A minibinder against a Pseudanabaena peptidase S24/S26 domain protein

The starting design was a 93-residue minibinder that sat with its sheet and first helix against the target, a peptidase S24/S26A/S26B/S26C domain-containing protein from Pseudanabaena.

Target sequence: MTRVYCCIPKPKPMLLRLFSTAVSAGFPSPADDYLEAHLDLNRYLINRPESTFFMRFEGEPMLECGLREGDLMIVDRFIAPEDKKIVVASIDGELVVRRLRIRGKRFQLVAENPDIKTISINKDSEFEIWGVITFTIRHHLFSSNLQCH

Starting design: MRNVTLEDIRREAEELRGKEGLKPSLRQLSEDFALLTYTFKASGNDVAASVLFRRDGNRWEILSIRLKPGDSKEEAKRSVEEQAERVIREALQ

Backbone model:
């Protein structure tokens, strides 16, 4: 069963520092153009709390575009599901994560994994978009008390 | 928790009009159902998307989101409207 998490109502503002200069891999950036900015992650990540939900990503259907098992997806149900967006879709009662492709009058749900077949939508299938993925968040630290398989 | 009213939905739809290529419209279908539709072009073809809302107390929640192509914007829009009416009938059973 897919678990869906809702936004916390009326979260306390939390402005944290965001450095204006990007950190390059293995090579520090010059500091003389550094400007301090502030970021509230709730405001950055969530435009519409009432239509925004969180879900864990499962399996490997989007492996080649960088989604990994266990990633936290941020899903907005109000965003227009346009061509090339990554969506959570319901097909015949099952939720899947795919890239939406609109090709002429055909809709396709494309996996970013060559081992997983594209789902072609015909007029007789029960198909709906559940929401559009806007961000993914990946945890990189392990705790011995957490399940990390 | 913020309530989502029809006024809130209209405001969000107005913001979509500021985006190139989207033509939103909002219709209240009944006391308990409202439909937001928008049309756009994809690969030279007309597509309609719909967001069907159902009233729950003093707020409106998304019930379904559908996409349909058409030979025109009008045909695509009719297609999502017909689908929405079917979803409503099923929800009322």
């Amino acid at each position: 069963m897919t678990r869906v998490y809702c936004c916390i109502p009326k979260p306390k503002p939390m402005l944290l520092r965001l450095f204006s200069t990007a950190v390059s891999a293995g090579f520090p950036s010059p500091a003389d153009d550094y400007l301090e900015a502030h970021l509230d992650l709730n405001r950055y990540l969530i435009n519409r709390p009432e239509s925004t939900f969180f879900m864990r990503f499962e399996g490997e259907p989007m492996l080649e575009c960088g989604l990994r098992e266990g990633d936290l997806m941020i899903v907005d149900r109000f965003i227009a599901p346009e061509d090339k967006k990554i969506v959570v879709a319901s097909i015949d009662g099952e939720l899947v994560v795919r890239r939406l492709r609109i090709r002429g009058k055909r809709f396709q749900l494309v996996a970013e994994n060559p081992d997983i077949k594209t789902i072609s939508i015909n007029k007789d299938s029960e198909f709906e978009i559940w929401g559009v993925i806007t961000f993914t968040i990946r945890h990189h630290l392990f705790s011995s008390n957490l399940q990390c398989h | 928790m913020r309530n989502v009213t029809l006024e809130d939905i209209r405001r969000e739809a107005e913001e979509l009009r500021g985006k190139e290529g989207l033509k939103p419209s909002l219709r209240q279908l009944s006391e308990d159902f409202a439909l937001l539709t928008y049309t756009f072009k994809a690969s030279g073809n007309d597509v309609a998307a719909s967001v069907l809302f159902r009233r729950d107390g003093n707020r409106w929640e998304i019930l379904s989101i559908r996409l349909k192509p058409g030979d025109s914007k009008e045909e695509a829009k009719r297609s999502v409207e017909e689908q929405a009416e079917r979803v409503i009938r099923e929800a009322l059973q």

The binder's fourth strand met a target strand through a backbone hydrogen bond between binder I65 and target I129. Nearby, binder F40, A42, V47, L67 and P69 covered a hydrophobic patch around target I102 and F107. The first helix lay against target R48 and F78, and the N-terminal loop reached target E50.

The structures and binding effects described here are a model's predictions, presumably sensible but never measured. Each trial was made from, and compared with, the best design up to that point, called the reference. All edits were in the binder.

1. I65→L changed the fourth-strand residue that packed against target R77 and I129 and made the backbone hydrogen bond. Predicted binding was far weaker, and the starting design remained the reference. The variant could not be placed reliably on the target. Isoleucine branches at the beta carbon and suits strands, so its shape may have mattered in a way that hydrophobicity alone could not replace.

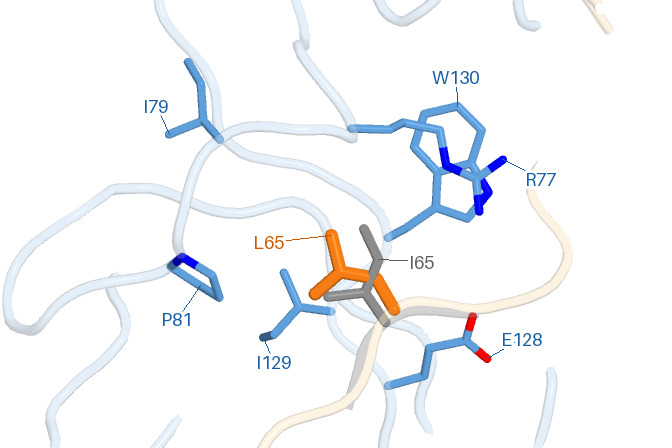
I65→L near target R77, I129 and W130, with the old side chain gray, the new one orange and target residues blue. These views use one predicted model apiece and draw its polar contacts as dashes; the description keeps to bonds found in a majority of the models.

2. E12→F replaced a first-helix glutamate that lay against target R48 and F78 and formed a salt bridge with R48. The modelled interface improved, and this became the reference. F12 contacted only target F78, while binder R2 reached target F53, binder D8 met target E50, and binder L36 lost touch with F78. Pairing two aromatic rings was probably worth more than the salt bridge.

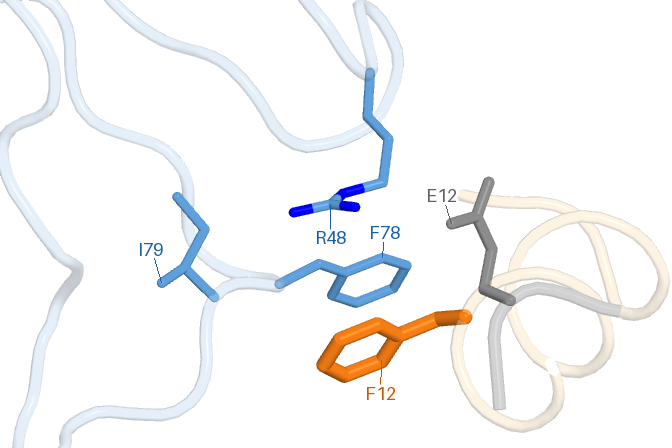
E12→F beside target R48, F78 and I79.

3. K68→F + P69→E altered the end of the fourth strand, where K68 only grazed the target and P69 rested on target K105, F107 and K123. The variant was a far poorer predicted binder and was dropped. No dependable pose emerged. A carboxylate may have suited target F107 badly despite the nearby lysines, though the new phenylalanine could equally have been responsible.

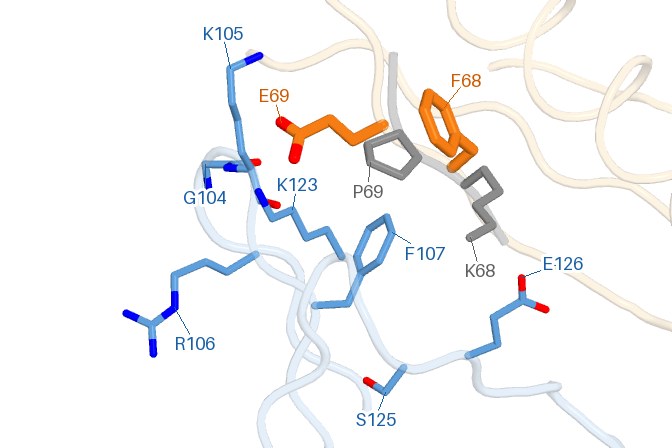
K68→F + P69→E near target K105, F107, K123 and E126.

4. V47→W + Q83→F replaced a third-strand valine touching target F107 and a second-helix glutamine touching target E126. Predicted binding weakened sharply, so the reference stood. The binder's position became uncertain. Tryptophan may have been too large for the space beside F107, but its effect could not be separated from that of Q83→F.

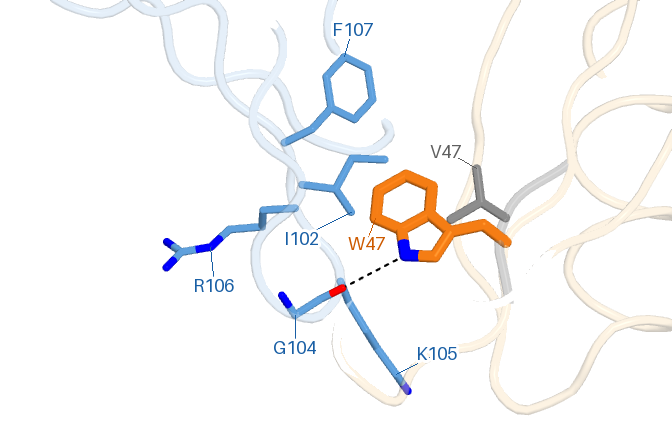
V47→W beside target I102, K105 and F107.

5. D8→N + F12→W changed two first-helix residues: D8, which sat against the like-charged target E50, and F12, which lay on target F78. This design was predicted to bind much more weakly, and neither edit was kept. There was no trustworthy pose to inspect. Since removing a charge repulsion should be harmless, the bulkier ring at position 12 seemed the likelier cause.

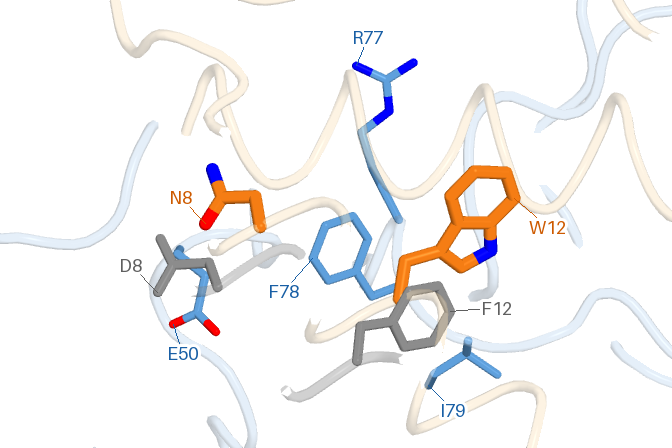
D8→N + F12→W, laid onto the earlier design's pose, near target E50 and F78.

6. D8→H + V87→K replaced the same aspartate beside target E50, along with a second-helix valine that had no consistent target contact. Predicted binding was stronger, and both edits entered the reference. H8 packed against E50 and K87 formed a salt bridge with target E128. Binder N3 also met E50, while R2 lost its packing and R11 its salt bridge to E50. Both edits plausibly gave a better charge match to acidic parts of the target, though neither was tested alone.

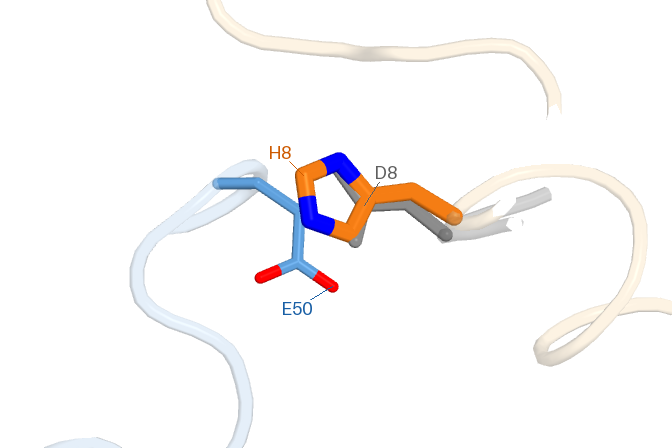
D8→H beside target E50.

7. A42→S + P69→I edited a second-strand alanine on target I102 and the proline on target K105 and F107. The result was a better predicted binder and became the reference. S42 stayed on I102, and I69 spanned target K105, R106 and F107. Binder N45 traded packing on target G104 for a hydrogen bond to the K105 backbone, and binder D71 lost its salt bridge with K105. Isoleucine may have covered the patch more fully and suited the strand better, although serine could also have contributed.

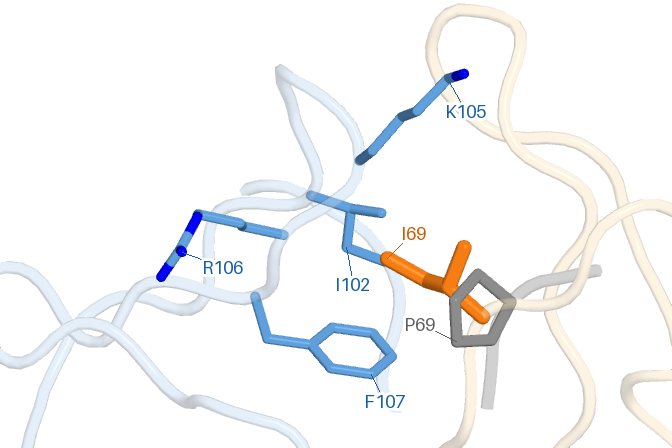
P69→I beside target K105, R106 and F107.

8. K19→R exchanged a loop lysine that made no lasting contact with the target. Predicted binding was essentially unchanged, and lysine was retained. R19 formed a salt bridge with target E82 but also approached target K85, so attraction and repulsion may have cancelled.

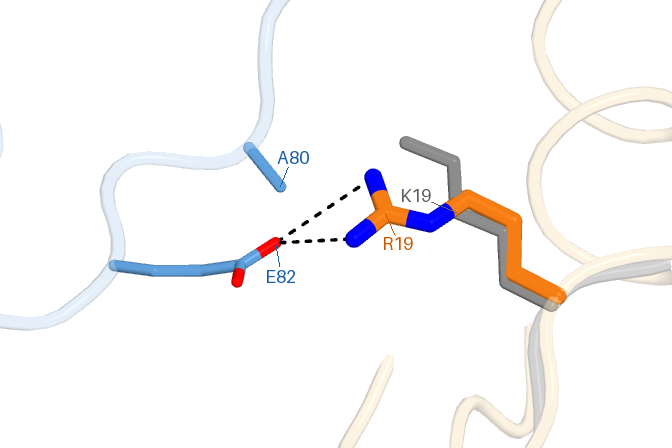
K19→R near target A80 and E82.

9. S42→Y + I69→S replaced the serine on target I102 and the isoleucine on target K105, R106 and F107. The modelled interface deteriorated, and the edits were discarded. Y42 kept the I102 contact and hydrogen-bonded to target D83. S69 bonded to the K105 backbone in place of binder N45 but no longer reached R106. The new polar contacts may not have repaid the loss of hydrophobic bulk at position 69, or tyrosine may have fitted poorly.

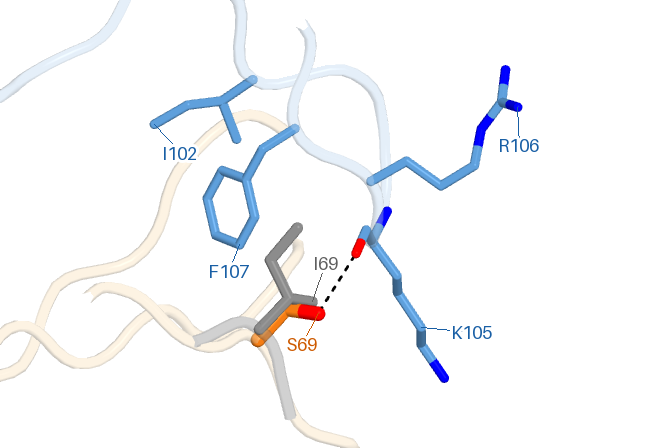
I69→S beside target K105, R106 and F107.

10. E15→K + S64→R changed a first-helix glutamate salt-bridged to target R48 and a fourth-strand serine that just brushed target E128. The variant was predicted to bind more weakly and was set aside. K15 put a positive charge near R48, while R64 formed a salt bridge with E128. The charge reversal probably cost more than the new pair returned.

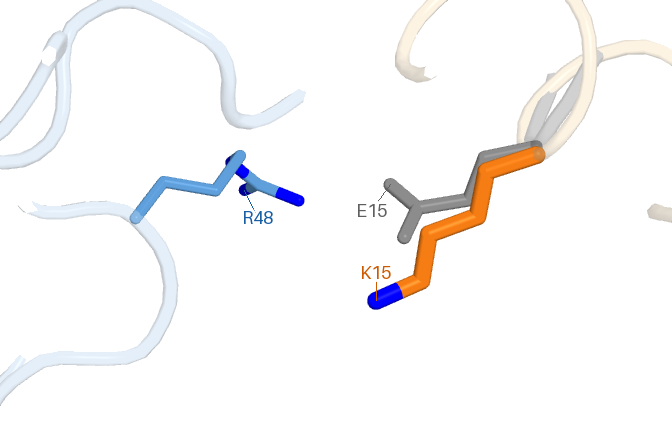
E15→K beside target R48.

11. S43→N altered a loop residue hydrogen-bonded to the backbone of target I102. The modelled interface was about as good as before, so the reference stood. N43 kept that bond and added one to target D83. Such a bond may gain little where water can satisfy the same groups.

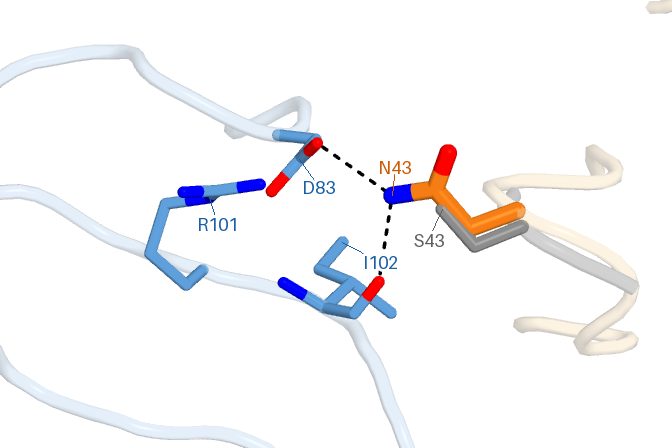
S43→N near target D83, R101 and I102.

12. F12→L + L16→I changed the ring on target F78 and a first-helix neighbour that by then had no regular target contact. Predicted binding was weaker, and neither edit was carried forward. L12 still touched F78 and I16 gained nothing, so the contacts did not explain the result. Leucine may have matched F78 less well than a ring, or the beta-branched isoleucine may have strained the helix.

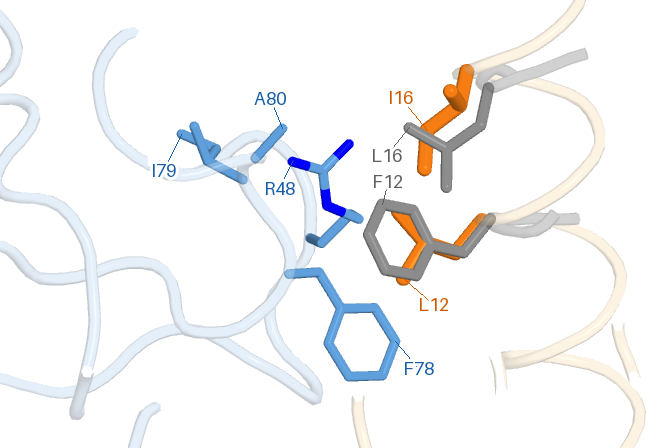
F12→L + L16→I near target R48, F78 and A80.

13. L22→F + Q83→L replaced a loop leucine and the second-helix glutamine, neither in sustained contact with the target at this stage. The design was predicted to bind more tightly and became the reference. F22 lay against target A80 and E82, while L83 found no steady partner. Binder K19 gained a salt bridge with E82, R66 exchanged its bridge with target E128 for a hydrogen bond to the target F127 backbone, and N45 lost its bond to target K105. The ring probably extended the interface, though L83 may have helped indirectly.

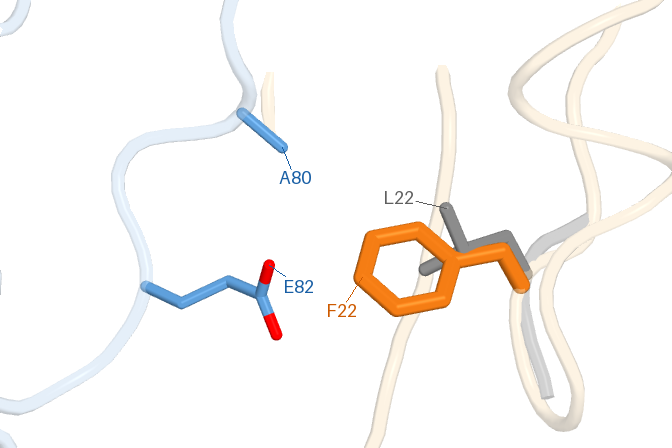
L22→F beside target A80 and E82.

14. R66→N shortened a fourth-strand arginine that formed a salt bridge with target E126, bonded to the F127 backbone and lay along E128. Predicted binding hardly moved, and arginine stayed. N66 only skimmed F127 and E128, but binder N45 regained its bond to target K105 and binder K87 its bridge to E128. Either these compensated or the arginine's contacts had been worth little.

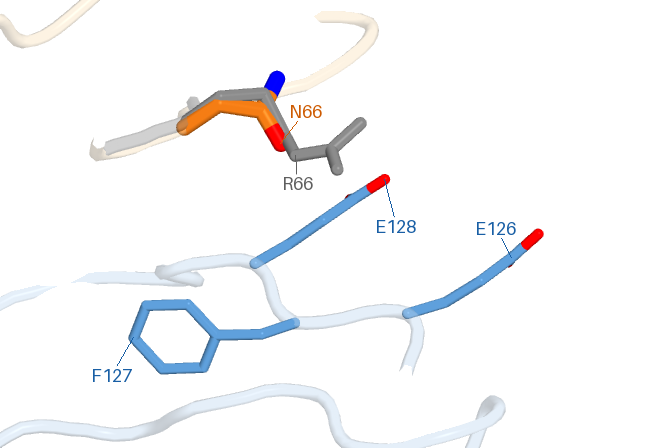
R66→N beside target E126, F127 and E128.

15. H8→Y + F22→Q replaced the histidine on target E50 and the phenylalanine on target A80 and E82. This was a poorer predicted binder, leaving the reference as it was. Y8 spread over target R48, E50 and F78, whereas Q22 scarcely reached E82 and binder K19 lost its salt bridge there. Losing the ring at position 22 was a plausible cause, consistent with trial 13, but tyrosine may also have been unfavorable.

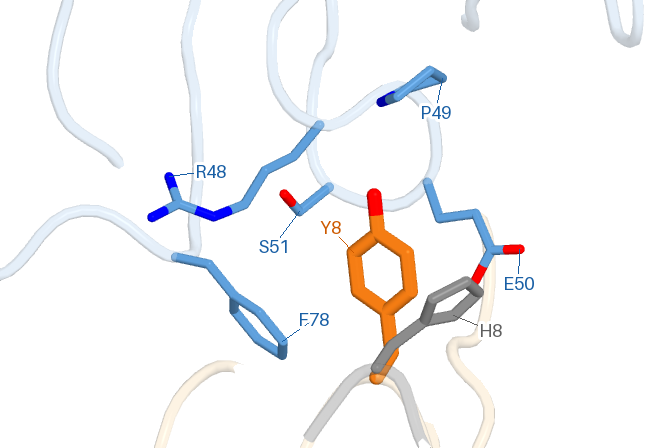
H8→Y near target R48, E50 and F78.

16. H8→W + I65→W changed the histidine on target E50 and the isoleucine paired with target I129. The modelled interface deteriorated greatly, and both edits were rejected. W8 touched target R48, E50 and F78. W65 kept the backbone bond and packed against target R77, P81 and I129. These broader contacts did not account for the decline; one or both large rings may have distorted the fit.

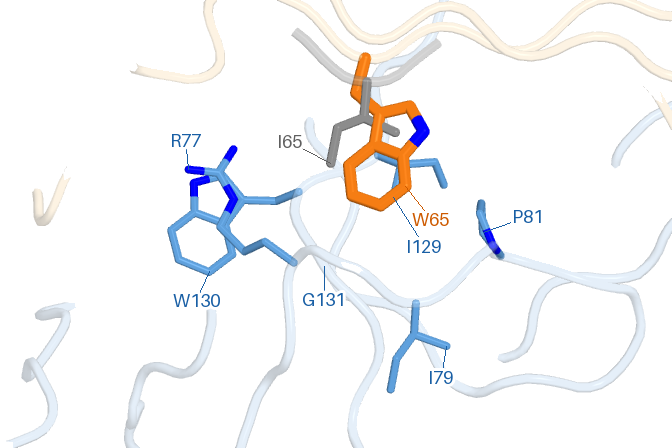
I65→W near target R77, P81 and I129.

The best design was that of trial 13, carrying D8→H + E12→F + L22→F + A42→S + P69→I + Q83→L + V87→K. It was a far better predicted binder than the start, and its interface was modelled with confidence.

Final design: MRNVTLEHIRRFAEELRGKEGFKPSLRQLSEDFALLTYTFKSSGNDVAASVLFRRDGNRWEILSIRLKIGDSKEEAKRSVEELAERKIREALQ

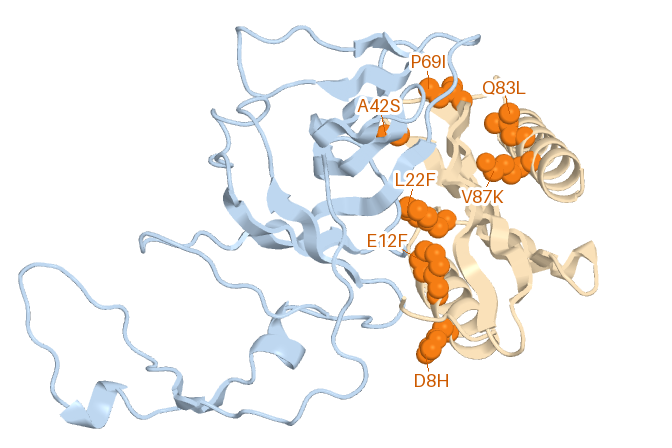
The final complex, with the target pale blue, the binder pale orange and side chains that differ from the start as orange spheres.

Against this target, the predictions favored a binder strand bonded to the backbone of target I129, with isoleucine at position 65 and medium-sized hydrophobic side chains at 47, 67 and 69 around target F107. They also favored phenylalanine at binder position 12 against target F78, and at 22 against target A80 and E82. At the polar edges, the preferred designs had binder H8 beside target E50, E15 opposite target R48, and K87 within reach of target E128. The evidence was firmest for positions 12 and 65, which were edited alone; the other preferences rested on paired edits or, for L67, on contacts only.

The predictions disfavored leucine at 65 and every design with tryptophan at 8, 12, 47 or 65, a polar residue at 69, or lysine at 15, although all but the leucine came with a second edit. Extra polar contacts from loop positions 19 and 43 brought no predicted gain. Well-fitted hydrophobic packing and compatible charges appeared to matter more than simply touching more of the target.